Scientist: The target is a META domain-containing protein from Aquimarina: MKYSFSITFLALLLLINCNSTSSAKQDKTLTPNQSEPDGTYLVTKLYGEDVSEHKLTIVFDSEKKTISGFSGCNTYSCGYTIEKENISFGLPMYSKMYCAKTDQLEKDFFKALSETQLKNTNKSLLKLSNNTTEAIVAKKEQ

The starting design is a 70-residue minibinder: SEEELRKIFLELKEENEEKYEERKKKYPEYFDEEQFLRLFIFFLKNNPGYTPKEAFEFLLKNFGPLGEKQ

Structure prediction before any mutation:
């Protein structure tokens, strides 16, 4: 019986335990790669433009791995996958209302989500980006 | 309250069972009950002029994937 695999696996789990240890301190010093986003974020910038007045929201449910919110005209939801700083959003579902004044804003917002490959989270900010563009900057509501 | 809205949601789902199941059959990933309930609650927060019945029926008819089914 060789348990060397189990010992090595336990060593890897210790590293994972720093990431998955009871999320009671997820917004403090326990986040070697950034805290996993959870709760409500208000989008302040979209492709470098200040969009705070439009009240775009991203509500993370980190248990169900979904986001939902207001996309400028519509209510939307989509799933995501996440590993450390890598995040990928699925195809959004939305309420299919049309608002001429915010139609382009909404298209840009969904495009930004679809292009996201990376998240960068600190205590109060969320940044969603790919290798070339940081399309979304949002602040945590609270 | 969310508990009150859940009860109302379940009643509306039963009243619209045929259409709901039709939508779920076509879009099973999008019409999961818990996901649709959360959408219903959030929609009402963002659209205070809608009654729960109006919101449910609007979403049931119109909520769908971006792009291919607009």
């Amino acid at each position: 019986m060789k348990y060397s695999f189990s010992i090595t696996f336990l060593a890897l789990l210790l590293l994972i335990n720093c990431n998955s240890t009871s999320s009671a301190k997820q917004d403090k010093t326990l986040t070697p790669n950034q805290s996993e986003p959870d709760g409500t974020y208000l989008v302040t910038k979209l492709y470098g433009e200040d969009v705070s007045e439009h009240k775009l929201t991203i509500v993370f449910d980190s248990e169900k791995k979904t986001i939902s919110g207001f996309s400028g005209c519509n209510t939307y939801s989509c799933g995501y996958t996440i590993e450390k700083e890598n995040i990928s959003f699925g195809l959004p579902m939305y309420s299919k209302m049309y608002c001429a004044k915010t139609d382009q804003l909404e298209k840009d917002f969904f495009k930004a989500l679809s292009e996201t490959q990376l998240k960068n989270t600190n205590k109060s900010l969320l940044k969603l980006s790919n290798n070339t563009t940081e399309a979304i900057v949002a602040k945590k509501e609270q | 309250s969310e508990e009150e809205l859940r009860k109302i949601f379940l009643e509306l789902k039963e009243e619209n069972e045929e259409k709901y199941e039709e939508r779920k059959k076509k879009y099973p990933e999008y019409f999961d009950e818990e996901q649709f309930l959360r959408l219903f609650i959030f929609f009402l927060k963002n659209n205070p002029g809608y009654t729960p019945k109006e919101a449910f029926e609007f979403l049931l008819k119109n909520f769908g994937p971006l792009g291919e089914k607009q």

Colleague: All structures and binding outcomes here come from computation, not from experiment.

Scientist: What does N46K/N62Q do? In the binder, Asn46 on helix 2 rests against target Phe70, and Asn62 on helix 3 grazes target Tyr94, Ser95 and Lys96.

Colleague: It ranks worse than the start, which we keep. The binder no longer has a reliable predicted placement. A charge beside target Phe70 or a longer amide at binder position 62 could be responsible.

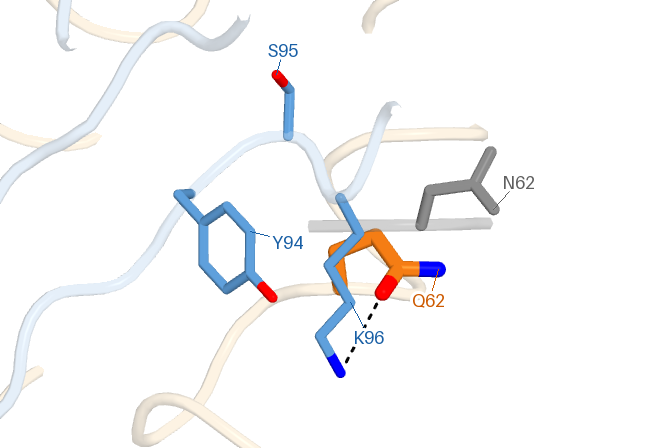
Binder change N62Q, with the old side chain gray, the new one orange, and target Tyr94, Ser95 and Lys96 blue. The close-ups each come from a single predicted structure, whose polar contacts are dashed; the discussion ignores those that don't recur across predictions.

Scientist: And Y30W/N62G? The binder's loop residue Tyr30 lies against target Met93, and Asn62 has those same light contacts.

Colleague: The calculation disfavors it relative to the start, and no clear binding mode emerges. Tryptophan may be too bulky there, or glycine may loosen helix 3.

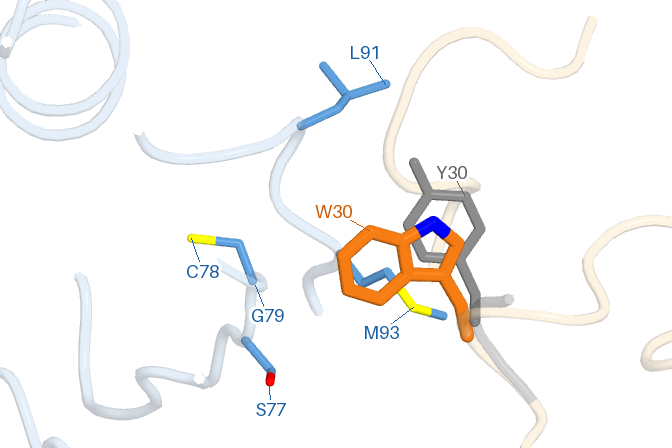
Binder change Y30W near target Ser77, Gly79 and Met93.

Scientist: Y30M/N47F replaces that tyrosine again, along with binder Asn47, which just reaches target Met97.

Colleague: Predicted affinity is lower, so the start remains the best design so far. The new contacts are uncertain. Flexible methionine may be a poor substitute for a flat ring, though the added phenylalanine could also interfere.

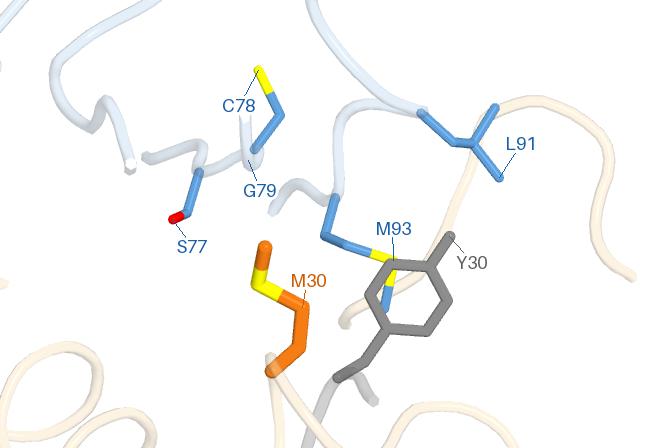
Binder change Y30M beside target Ser77, Cys78 and Met93.

Scientist: What about F43Y alone? Binder Phe43, on helix 2, nestles among target Thr75, Ser95 and Met97.

Colleague: That is expected to hurt, and it is dropped. No dependable complex is predicted. Tyrosine adds only a hydroxyl, which suggests that this site lacks either the room or a hydrogen-bond partner for it.

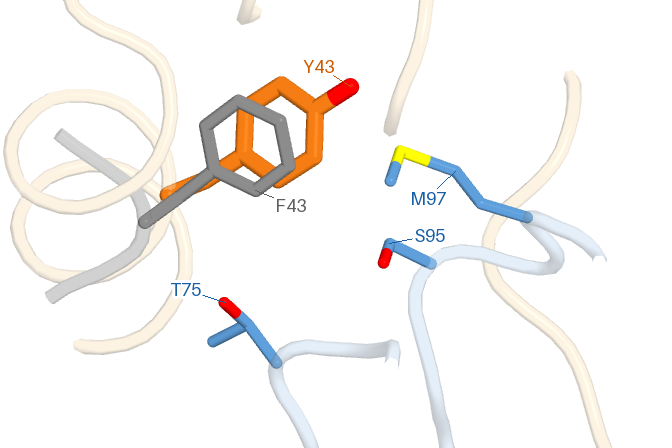
Binder change F43Y among target Thr75, Ser95 and Met97.

Scientist: E29K/Q70R alters two binder loop residues. Glu29 has no consistent contact, and Gln70 brushes target Lys96.

Colleague: This ranks better and becomes the best design so far. Binder Lys29 now leans on target Thr66, while Arg70 finds no lasting partner. Binder Leu59 and Pro65 lose their packing against target Ser95 and Leu91, respectively. The charge reversal at position 29 may reposition its loop, but neither change is tested alone.

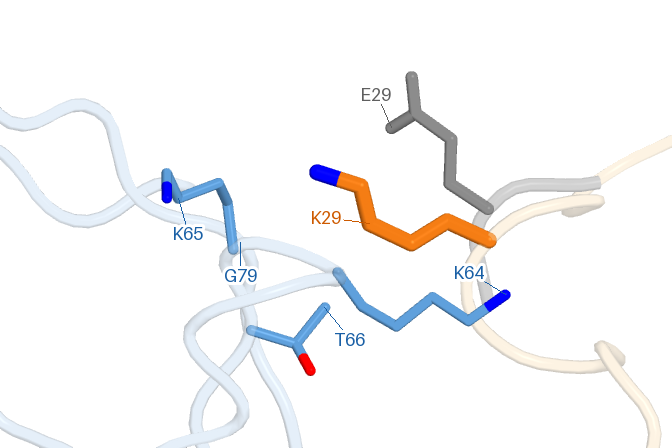
Binder change E29K near target Lys64, Lys65 and Thr66.

Scientist: From there, how does F63I/R70D fare? Binder Phe63 reaches from a loop to target Tyr76, Met93, Tyr94 and Ser95, while Arg70 is free.

Colleague: It is disfavored, and neither change is kept. The binder's position becomes uncertain. Isoleucine probably cannot cover the broad surface that the ring does, although the new negative charge may matter too.

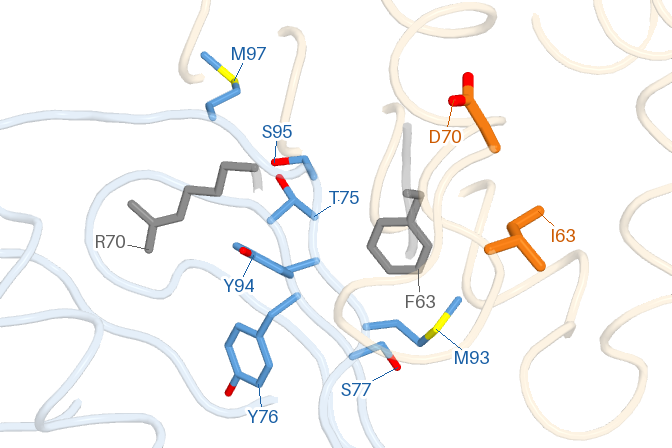
Binder changes F63I/R70D with target Tyr76, Met93, Tyr94 and Ser95.

Scientist: What happens with L39A/P65D? Binder Leu39, on helix 2, skims target Ser68, Thr75, Tyr76 and Ser77, and binder Pro65 now sits against target Met93.

Colleague: Predicted affinity is far lower, so both are discarded. There is no trustworthy complex to inspect. Aspartate may relax the loop and put a charge beside nonpolar methionine, while alanine may leave a gap under the helix.

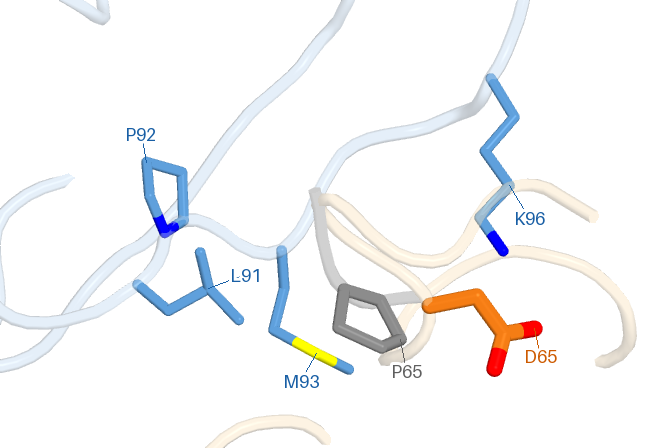
Binder change P65D near target Leu91, Pro92 and Met93.

Scientist: L39T/T51S replaces the same leucine, plus binder Thr51, a loop residue without a regular target contact.

Colleague: The calculation favors this pair, and both are carried forward. Binder Thr39 lightly touches target Thr75 and Ser77, Ser51 stays unengaged, and binder Gln35 regains a hydrogen bond to target Ser77 that it has in the starting design. A small polar side chain plausibly suits this hydroxyl-rich strand, though a contribution from T51S cannot be excluded.

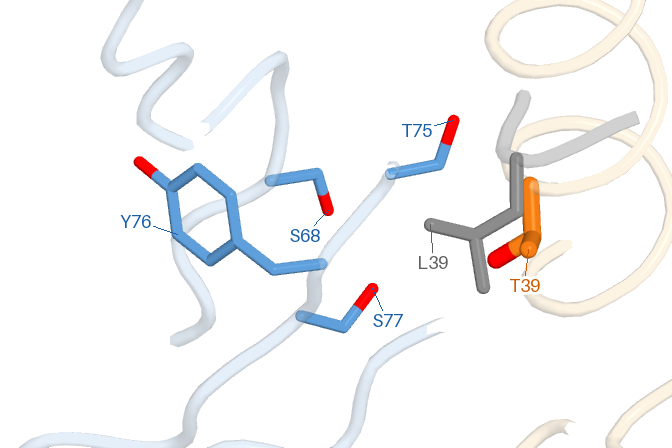
Binder change L39T facing target Ser68, Thr75, Tyr76 and Ser77.

Scientist: And F58M/F63L? Binder Phe58, on helix 3, presses against target Ser95 and Met97, next to the patch that Phe63 covers.

Colleague: It ranks far worse than the best design so far and has no well-defined binding mode. Both replacements are hydrophobic, so the size and flatness of at least one ring seem to matter.

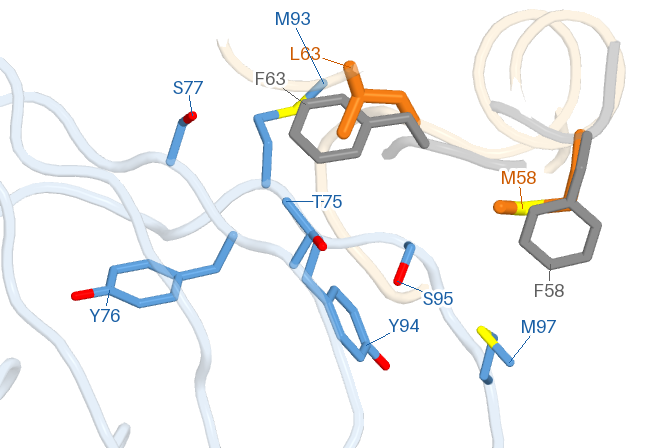
Binder changes F58M/F63L with target Met93, Tyr94, Ser95 and Met97.

Scientist: F43N/R70K exchanges the binder ring lying on target Thr75, Ser95 and Met97, along with the free terminal arginine.

Colleague: This is expected to hurt greatly and is set aside. The contacts cannot be assigned reliably. Since R70K keeps the charge, the likelier cause is trading a large nonpolar ring for a small amide.

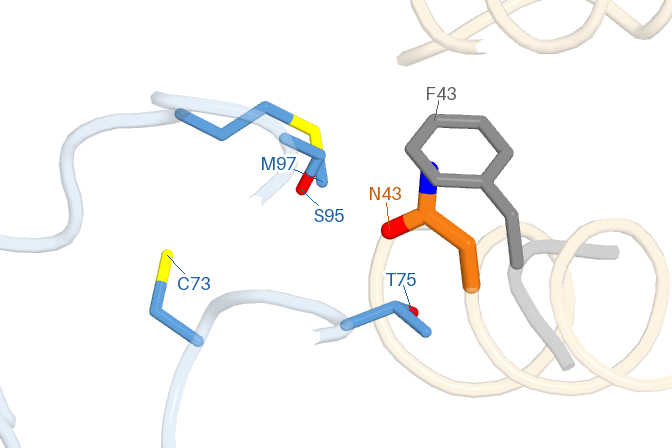
Binder change F43N near target Cys73, Thr75, Ser95 and Met97.

Scientist: How about Y30R/F63L? Binder Tyr30 now contacts target Ser77 and Met93 and hydrogen-bonds to the backbone of target Gly79. Binder Phe63 still covers target Tyr76 and Met93 through Ser95.

Colleague: The calculation strongly disfavors it, so the best design so far stands. No convincing placement is found. Both rings border target Met93, and removing them may undo the packing around it.

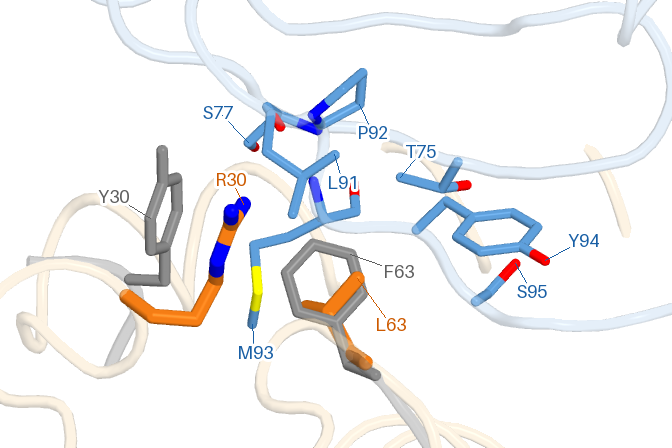
Binder changes Y30R/F63L around target Ser77, Met93 and Tyr94.

Scientist: What does N46H/R70Q give? Binder Asn46 still meets target Phe70, and the unpartnered Arg70 returns to glutamine.

Colleague: Predicted affinity is higher, making this the best design so far. Binder His46 keeps the contact with target Phe70, and Gln70 settles against target Lys96. Histidine may offer a better surface to the aromatic ring, and glutamine removes a positive charge near lysine. Either could account for the gain.

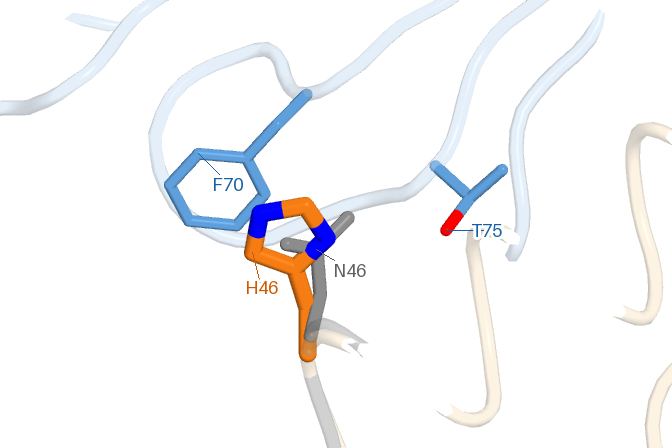
Binder change N46H beside target Phe70 and Thr75.

Scientist: Consider D32Q/F42W. Binder Asp32 forms a salt bridge from its loop to target Lys64, and Phe42 on helix 2 lies over target Val59 and Ser68.

Colleague: That ranks far worse and is not kept. The predicted arrangement is unreliable. Glutamine cannot form the salt bridge, and tryptophan may crowd the target's strands.

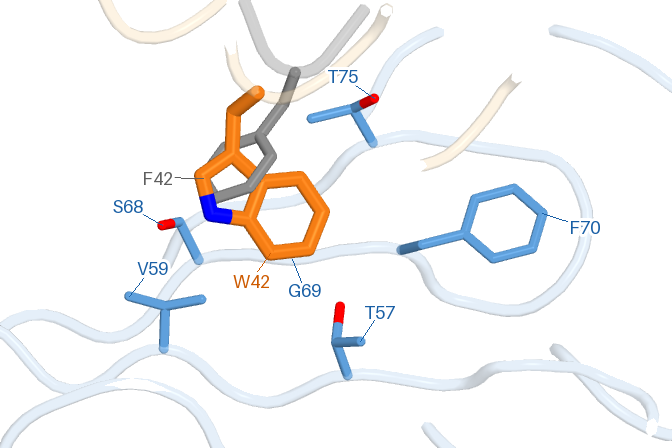
Binder change F42W over target Val59, Ser68 and Gly69.

Scientist: And Y30L/K69M? Binder Tyr30 touches target Ser77, Cys78 and Met93 and still bonds to Gly79. Binder Lys69 makes a backbone hydrogen bond to target Lys96.

Colleague: Predicted affinity falls sharply, so both are dropped. The binder has no clear position. Leucine lacks tyrosine's ring and hydroxyl, which seems the likelier cost, since methionine could in principle keep a backbone bond.

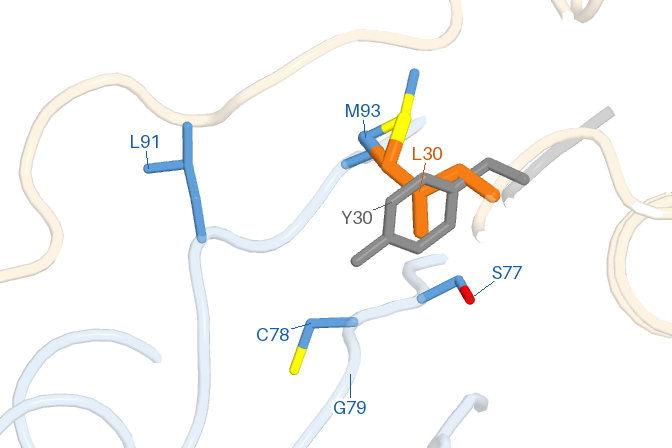
Binder change Y30L near target Ser77, Cys78, Gly79 and Met93.

Scientist: What about F42I alone, replacing the binder ring over target Val59 and Ser68?

Colleague: It ranks far better and is carried forward. Binder Ile42 fits against target Ser68, Gly69 and Thr75. Along helix 2, Gln35 gains packing with target Thr66, Arg38 with target Ser68, and Thr39 a hydrogen bond to target Ser77, while binder Asn47 loses contact with target Met97. The smaller, branched side chain probably lets the helix seat more closely on the strands.

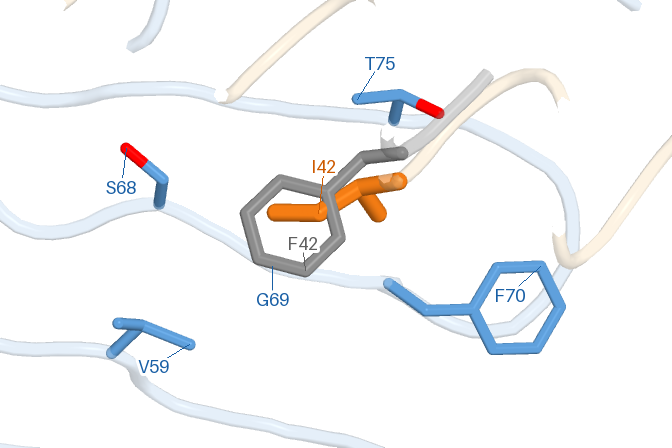
Binder change F42I with target Val59, Ser68, Gly69 and Thr75.

Scientist: I42K/F43L alters that isoleucine and its neighbor, the binder ring on target Thr75, Ser95 and Met97.

Colleague: The pair is strongly disfavored and is left behind. No secure binding mode is predicted. Lysine may bury an unpaired charge, and leucine may fill the ring's site poorly.

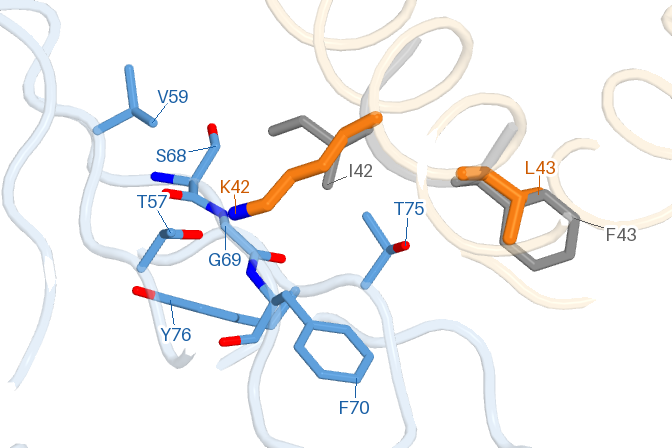
Binder changes I42K/F43L near target Ser68, Gly69 and Thr75.

Scientist: And F43Y/H46V? Binder Phe43 has those same partners, and His46 rests on target Phe70.

Colleague: It is expected to hurt badly, and neither change stays. The contacts are again uncertain. F43Y is disfavored alone in the starting design, so its hydroxyl is a reasonable suspect, and valine may also meet target Phe70 less well.

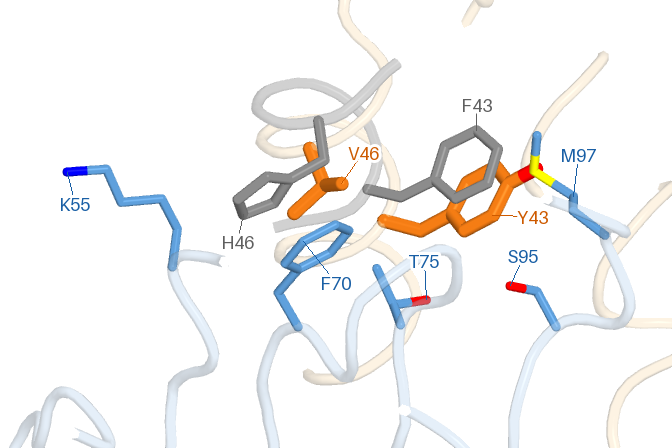
Binder changes F43Y/H46V with target Phe70, Thr75, Ser95 and Met97.

Scientist: Which design is best overall?

Colleague: The one carrying E29K/L39T/F42I/N46H/T51S, which ranks far better than the start and has a confidently predicted interface: SEEELRKIFLELKEENEEKYEERKKKYPKYFDEEQFLRTFIIFLKHNPGYSPKEAFEFLLKNFGPLGEKQ

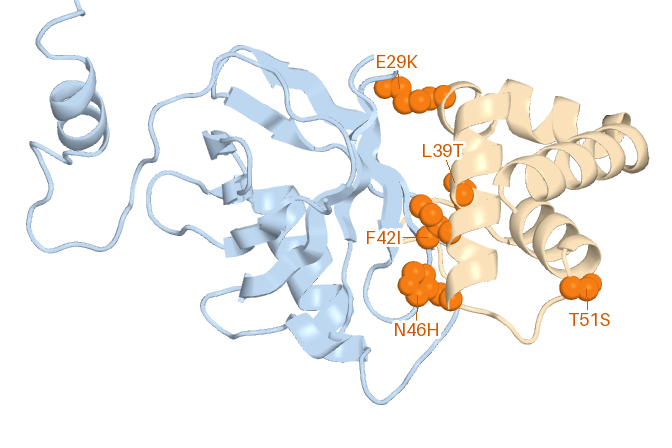
The final complex, with the target pale blue, the binder pale orange, and side chains that differ from the start as orange spheres.

Scientist: So what does this target want from a binder?

Colleague: The predictions favor aromatic rings around the target's Thr75 to Ser77 strand segment and its Met93 to Met97 loop, supplied by binder Tyr30, Phe43, Phe58 and Phe63. Every design replacing one of them ranks worse, although only Phe43 is changed alone. Binder Gly64 and Leu66, never varied, add backbone hydrogen bonds to target Tyr94 and Pro92.

On helix 2, they favor compact side chains facing the strands: most clearly nonpolar Ile42, and probably polar Thr39. Binder Gln35 then hydrogen-bonds to target Thr66, Ser68 and Ser77, while His46 meets target Phe70. Salt bridges join binder Asp32 to target Lys64 and binder Arg38 to target Asp61.

They argue against adding a hydroxyl to binder Phe43. With less certainty, because the changes come in pairs, they also argue against extra bulk or charge at position 42, alanine at 39 and aspartate at 65.